Interviewer: A lysine on one strand of our target, a DUF7000 domain-containing protein from Cyclobacterium, meets both an acid and an aromatic ring from a 94-residue minibinder.

The target sequence: MESMDGSFSYYQKLIQAGDIARVYKSLIAYMLSLRTYFKINHQEFIVGSFYQGAMDFTYFSLSTKELKAKKLKLVIIFNHQEASFEIWLAGQNKQVQSHYSGLIADREMGAHYRASTHPHSILEWVVLKNPDFNEMDTVTTKMEQSVKVFLKDLSKNGDQ

The starting binder: HNYELTEEELQFLVDLAFEDIDEDNPAAREALRRRIAQAFETAKNVGERTGSPAAFRQAFRIGFGEAFQAVSEEYGMFLDLDEDDLERFLARYQ

Co-folded model of the target and the binder:
């Protein structure tokens, strides 16, 4: 078990190697480019603020006129701890969250969705884990397709 | 560049963040207000040190996003601002 001094020494060694900073910068740049991709290629989407985080979650939101009228949004997430690209359905507050969590619990959404793991999510989809960083165009394609499927599923399954 | 955040501009940004929120939460509004003001001061210091309006704008975008996340987490909300509204605010600092 390392002391704080030992943990700091280990941190220092990892940072001095340079790979962590390089990979992290590339992931942030990619997430910014993905947000720009949605803004440019899907003008019907309302694209929200970018949260860079501290190696926990990096995300931005997407909504549509229909989702915004219901106080809902999708959240496009890179989960650094799990190395996963995810999409969450989120409500603006606890009241909206509770209302739509109840509606979704009464319906079958699909095998690729998982129950909420975070207080702000209603429904989650882990789209891709452990991406091949040489194939980021594939990540963009998968995220775009998954957003479209998520929106379609929300419309078909009792969307109010 | 003169980096100034007026009370009117600060209130406008806070009001935009809560525009579609059905909940009356004065504590969350005040928390967001403080964090945006602090994000602006941090970005102002960057802009003054570097002489770069682009560095100011980027520092503010980052701090602004962090402010929204922090208040959202603390108060059980998902606050956001249309990116176009943020960029309209930042347009003065080109």
């Amino acid at each position: 078990m390392e002391s704080m001094d030992g943990s700091f020494s280990y941190y220092q060694k990892l940072i001095q190697a340079g790979d962590i900073a390089r990979v992290y910068k590339s992931l942030i740049a990619y997430m910014l480019s993905l947000r720009t991709y949605f803004k440019i290629n899907h003008q019907e989407f309302i694209v929200g603020s970018f949260y860079q985080g501290a190696m926990d979650f990096t995300y931005f939101s997407l909504s549509t006129k229909e989702l915004k009228a219901k106080k809902l949004k999708l959240v496009i997430i890179f989960n650094h701890q799990e190395a996963s690209f995810e999409i969450w359905l989120a409500g603006q507050n606890k009241q909206v969250q509770s209302h739509y969590s109840g509606l979704i619990a009464d319906r079958e959404m699909g095998a690729h969705y998982r129950a909420s793991t975070h207080p702000h999510s209603i429904l989650e989809w882990v789209v891709l884990k452990n991406p091949d960083f040489n194939e980021m165009d594939t990540v963009t394609t998968k995220m775009e397709q998954s957003v479209k499927v998520f929106l379609k599923d929300l419309s078909k399954n009792g969307d109010q | 560049h003169n980096y100034e955040l007026t009370e009117e501009e600060l209130q406008f940004l806070v009001d935009l963040a809560f525009e579609d929120i059905d909940e009356d939460n004065p504590a969350a509004r005040e928390a967001l207000r403080r964090r945006i003001a602090q994000a602006f001061e941090t970005a102002k210091n960057v802009g003054e040190r570097t002489g770069s309006p682009a560095a100011f704008r980027q520092a503010f975008r980052i701090g602004f996003g962090e402010a929204f996340q922090a208040v959202s987490e603390e108060y059980g909300m998902f606050l956001d601002l249309d990116e176009d509204d943020l960029e309209r605010f930042l347009a003065r600092y080109q």

Designer: All the structures and binding outcomes here are computed, not measured.

Interviewer: What does Q69H do in the binder's third helix?

Designer: It brings a large predicted gain. Like glutamine, His69 rests against target Tyr51, but it adds a hydrogen bond to target Tyr59. A polar ring may suit these tyrosines by combining packing with bonding. Binder Glu23 also gains a hydrogen bond to target Asn93. His69 stays.

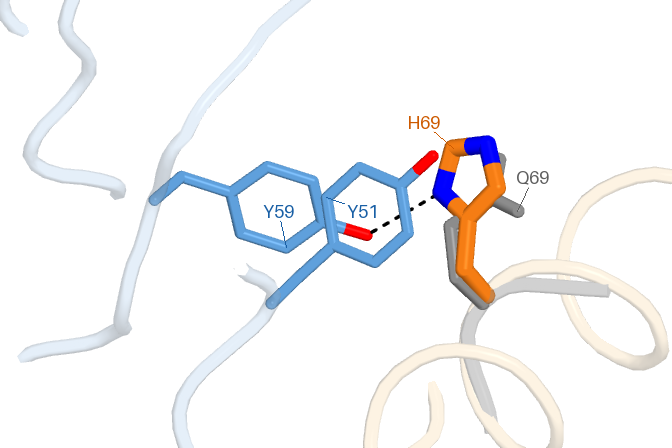
Q69H beside target Tyr51 and Tyr59, with the old side chain gray, the new one orange and target residues blue. Throughout, dashed lines are the polar contacts of just the one model drawn; only those that persist from model to model count as bonds in the text.

Interviewer: And Q58T+G65I, in the same helix?

Designer: That is expected to be a much weaker binder than the best design so far. Position 58 makes no lasting contact either way. Ile65 presses against target Ser49 and Tyr51, while backbone bonds to target Ser49 and Val47 disappear, so its bulk may displace the binder.

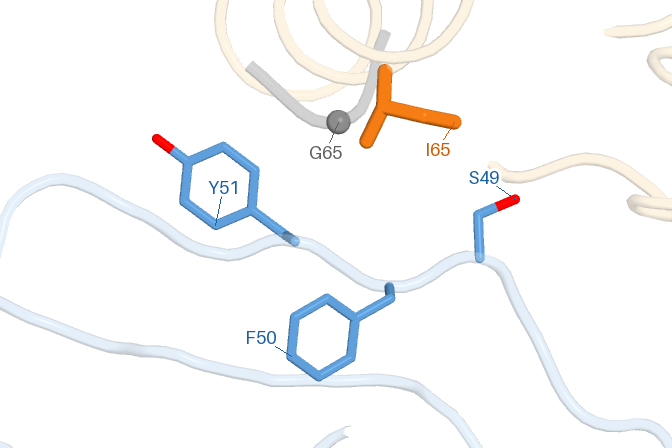
G65I beside target Ser49, Phe50 and Tyr51.

Interviewer: What about G65A+E66R?

Designer: A predicted loss. Ala65 leans on target Tyr51, which glycine only grazes, while Arg66 stays as peripheral as the glutamate. These contacts don't explain the result.

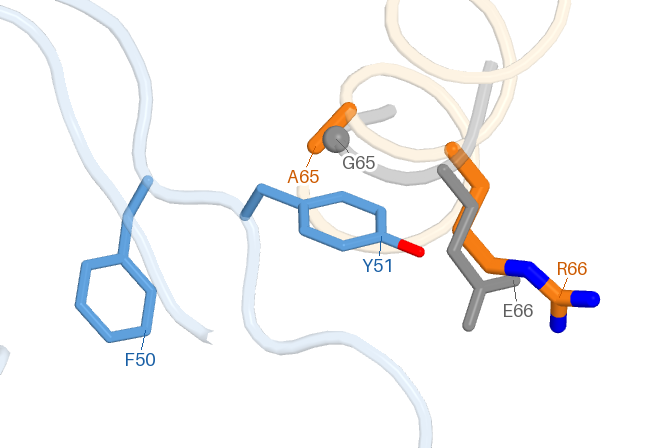
G65A+E66R near target Phe50 and Tyr51.

Interviewer: How does H69S+E83Q fare?

Designer: The predicted loss is large. Ser69 keeps the tyrosine contacts, though without a ring. In the fourth helix, Gln83 trades a salt bridge to target Arg35 for a hydrogen bond. Either the missing ring or the missing charge could matter.

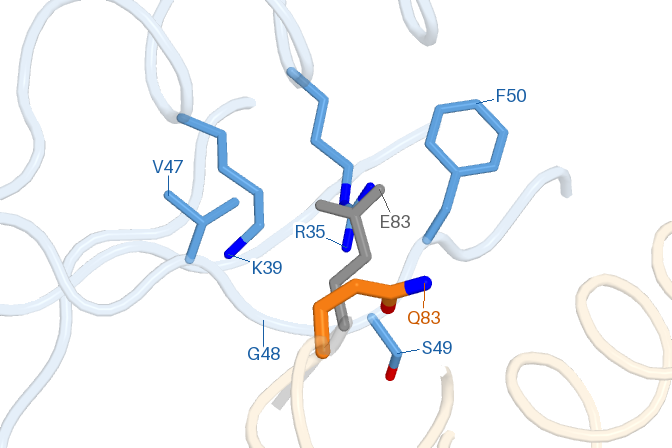
E83Q with target Arg35, Lys39 and Val47.

Interviewer: And L81N, in the loop before that helix?

Designer: It is expected to be a weaker binder. Asn81 keeps the backbone bond to target Ser49 and even adds a side-chain bond, so the contacts offer no clear reason. Perhaps a hydrophobic side chain supports this loop better.

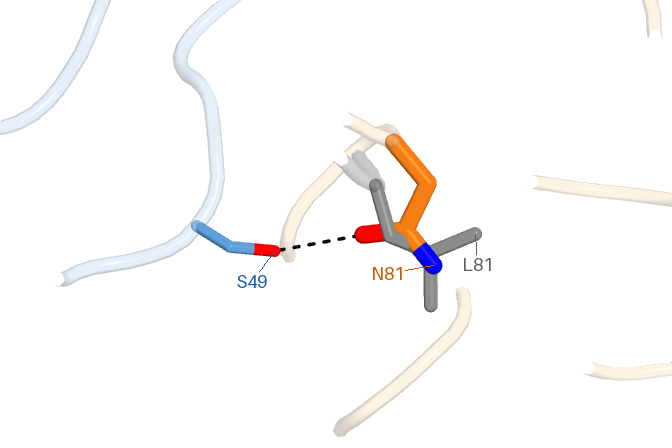
L81N beside target Ser49.

Interviewer: What happens next door with D80W?

Designer: A large predicted loss. Binder Asp80 forms a salt bridge with target Lys73, the lysine you mention, and a hydrogen bond with target Ser61. Tryptophan spreads over both, plus target Ile46, Gly48 and Ser63, but makes neither bond. Broader contact apparently cannot replace that polar pairing.

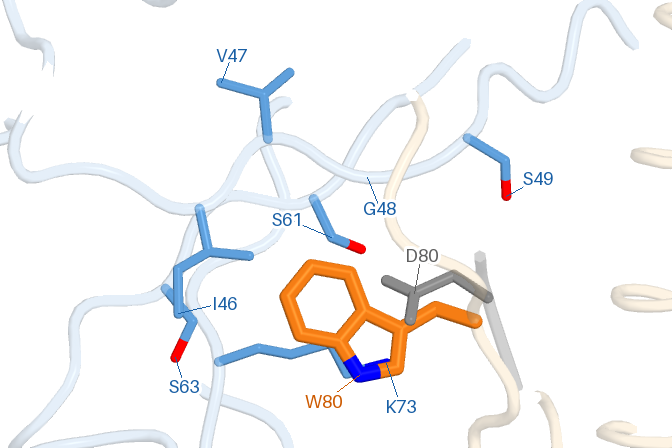
D80W among target Ile46, Gly48, Ser61, Ser63 and Lys73.

Interviewer: How about H69E?

Designer: This is expected to be a much weaker binder. Glu69 touches both target tyrosines and still hydrogen-bonds to Tyr59, although binder Glu23 loses its bond to target Asn93. Bonding to Tyr59 seems insufficient by itself, and placing a charge against aromatic rings may be costly.

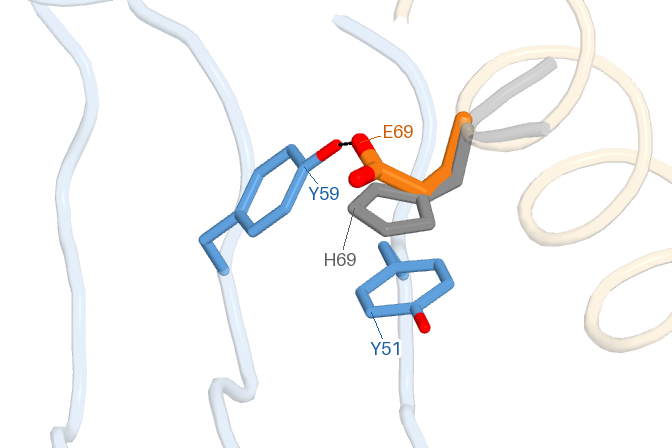
H69E with target Tyr51 and Tyr59.

Interviewer: And H69V?

Designer: Another large predicted loss. Valine lies against both tyrosines, but its side chain cannot hydrogen-bond. Binder Glu73 also loses its bond to target His120. Hydrophobic contact alone appears not to match histidine.

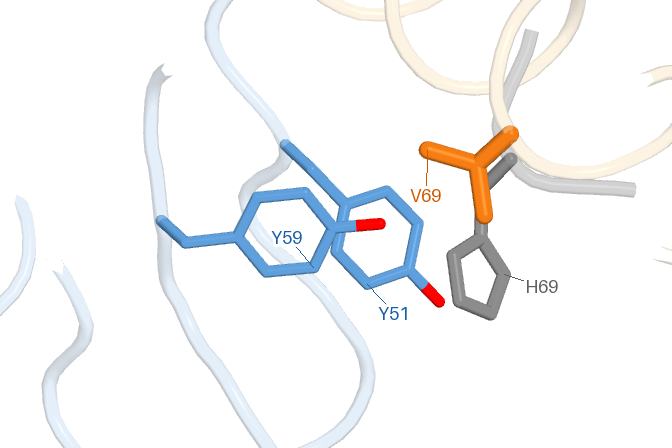
H69V beside target Tyr51 and Tyr59.

Interviewer: What comes of M77L+E83D?

Designer: It is expected to be a stronger binder. In the loop, Leu77 keeps its backbone bond to target His120 and adds contact with target Asn93. Asp83 gives up glutamate's packing against target Arg35 but forms salt bridges with both that arginine and target Lys39. The shorter acid may fit these charges better, though neither substitution is isolated. Both carry forward.

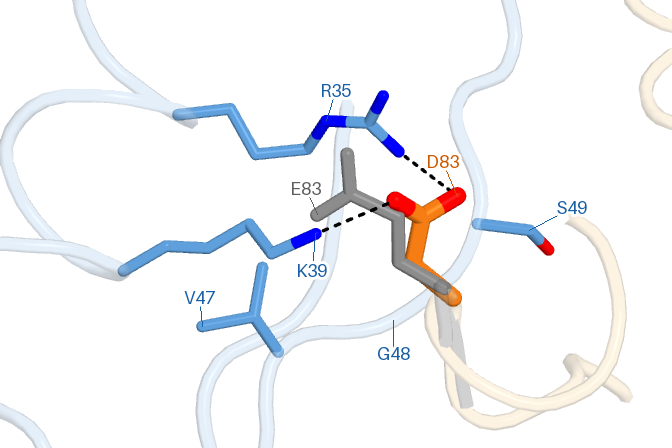
E83D with target Arg35, Lys39 and Val47.

Interviewer: From there, what does H69L+D83N do?

Designer: It gives a large predicted loss. Leu69 only brushes the target tyrosines and loses the hydrogen bond. Neutral Asn83 still bonds to target Arg35 but forfeits the salt bridges. Both substitutions could contribute.

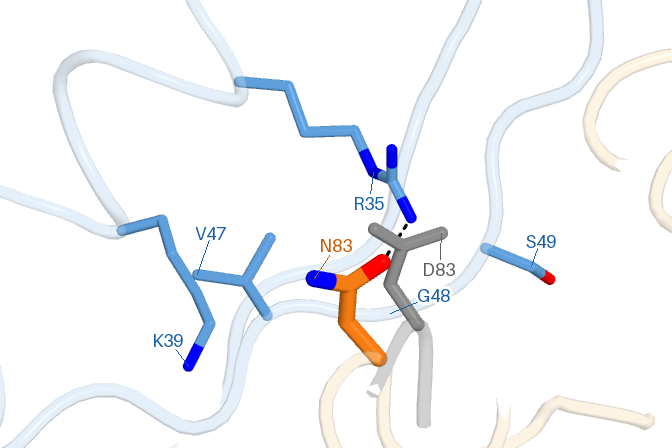
D83N near target Arg35, Lys39 and Val47.

Interviewer: And L81E+D82H, in the loop?

Designer: That is expected to be a much weaker binder. Glu81 still has a backbone bond to target Ser49, and His82 touches target Ile46 as aspartate does. However, binder Asp83 loses its backbone pairing with target Val47, suggesting that the loop shifts.

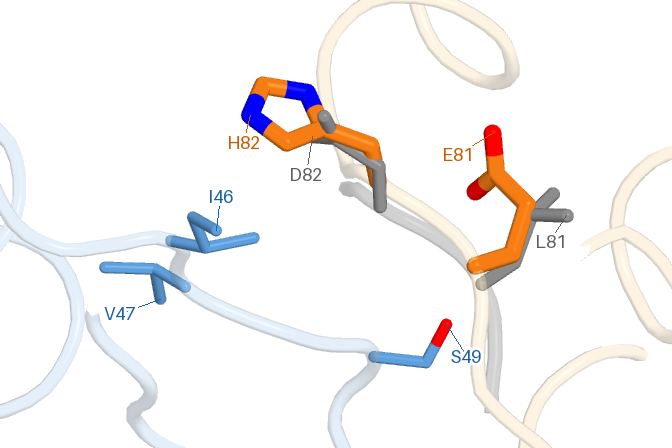
L81E+D82H beside target Ile46, Val47 and Ser49.

Interviewer: How does E73H+F78Q compare?

Designer: A predicted loss. Binder Glu73, in the third helix, hydrogen-bonds to target His118 and His120, whereas its replacement hardly reaches His120. In the loop, Gln78 gains bonds to that same histidine but loses phenylalanine's contacts with target Tyr59 and Val75. That hydrophobic patch may prefer a ring, though the two effects can't be separated.

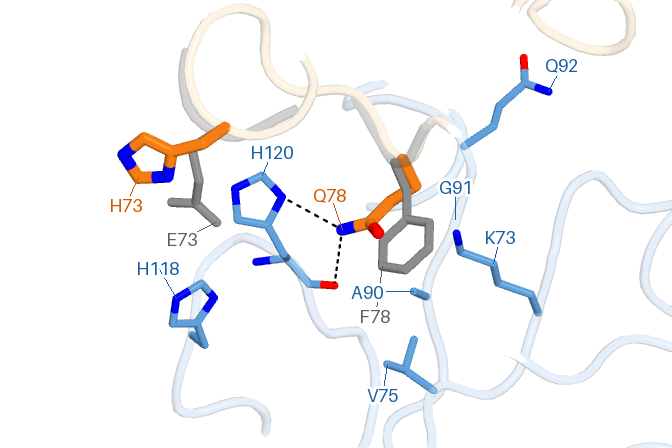
E73H+F78Q with target Lys73, Val75, Gln92, His118 and His120.

Interviewer: What about R61V+D80Y?

Designer: The predicted loss is large. Binder position 61 only skims target Phe50 either way. Tyr80 lies against target Lys73 without the salt bridge or the bond to target Ser61. That echoes the tryptophan trial, although R61V may contribute.

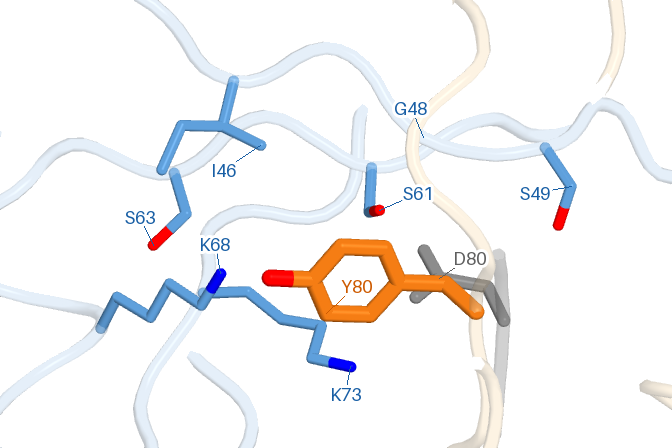
D80Y among target Ser49, Ser61 and Lys73.

Interviewer: And Q58S+E73K?

Designer: It is expected to be a weaker binder. Position 58 again has no stable target partner. The binder's new lysine loses glutamate's bonds to target His118 and His120, plausibly because its side chain cannot accept hydrogen bonds.

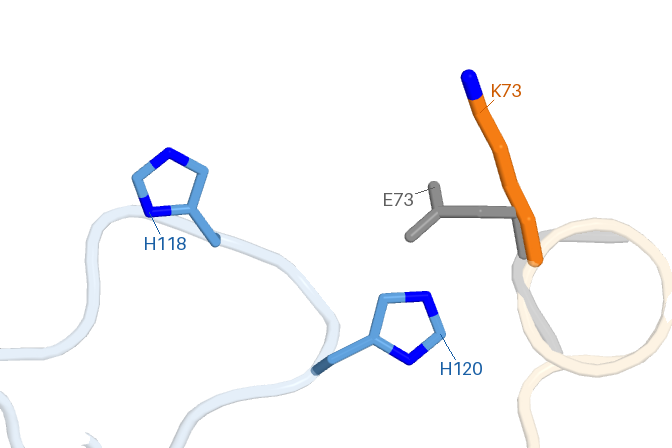
E73K near target His118 and His120.

Interviewer: What does L81I+D82P do?

Designer: It brings a predicted gain. Ile81 keeps the backbone pairing with target Ser49 and adds a further bond to it from the main chain. Pro82 retains the contact with target Ile46, and binder Asp83 now settles against target Arg35. Isoleucine and proline both restrict backbone motion, so together they may hold the loop in a suitable shape. Both are kept.

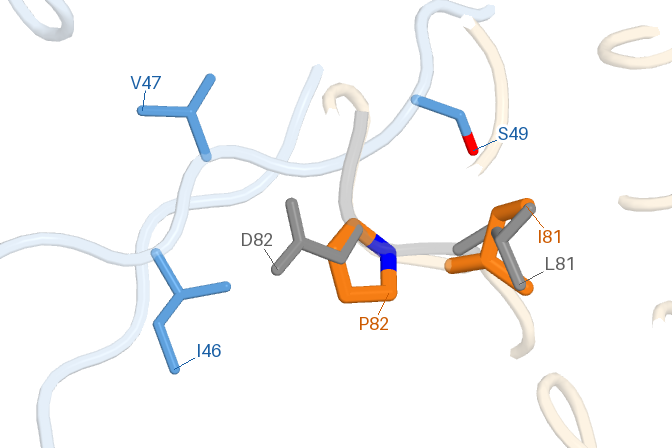
L81I+D82P beside target Ile46, Val47 and Ser49.

Interviewer: And H69L by itself, on the best design so far?

Designer: A large predicted loss. Leucine touches target Tyr51 but loses both packing and hydrogen bonding with target Tyr59. This suggests that it also contributes to the H69L+D83N result.

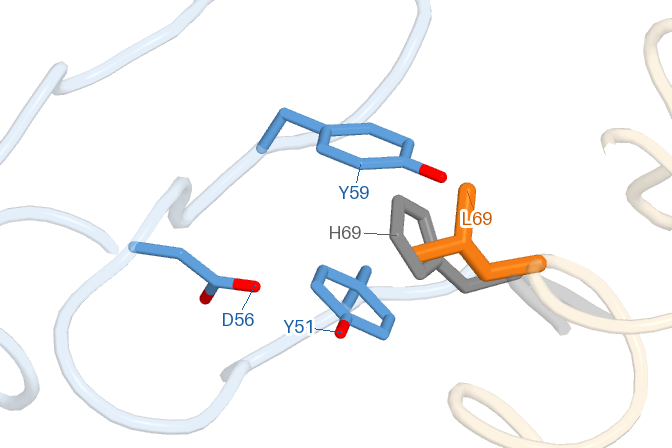
H69L with target Tyr51, Asp56 and Tyr59.

Interviewer: Which design ranks highest overall?

Designer: The one carrying Q69H+M77L+L81I+D82P+E83D, which is expected to be a much stronger binder than the start.

Its sequence: HNYELTEEELQFLVDLAFEDIDEDNPAAREALRRRIAQAFETAKNVGERTGSPAAFRQAFRIGFGEAFHAVSEEYGLFLDIPDDDLERFLARYQ

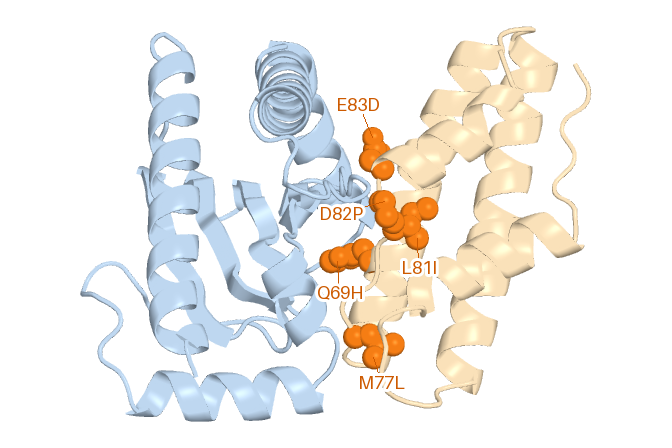
The whole final complex, with the target pale blue, the binder pale orange and side chains that differ from the start as orange spheres.

Interviewer: So what does this target want from a binder?

Designer: The predictions most clearly favor histidine at binder position 69, against target Tyr51 and Tyr59, and aspartate at 80, facing target Lys73 and Ser61. Paired substitutions give less direct support to binder Asp83 beside target Arg35 and Lys39, binder Glu73 near the target histidines, and binder Leu77 and Phe78 against target Asn93 and Val75 respectively. They also favor a hydrophobic, restrained loop, with binder Ile81 and Pro82 running along target Ser49 and Ile46.

They disfavor large aromatics at 80, asparagine at 81, and glutamine, glutamate, valine or leucine at 69. More tentatively, they argue against adding bulk at 65 or removing the negative charge at 83.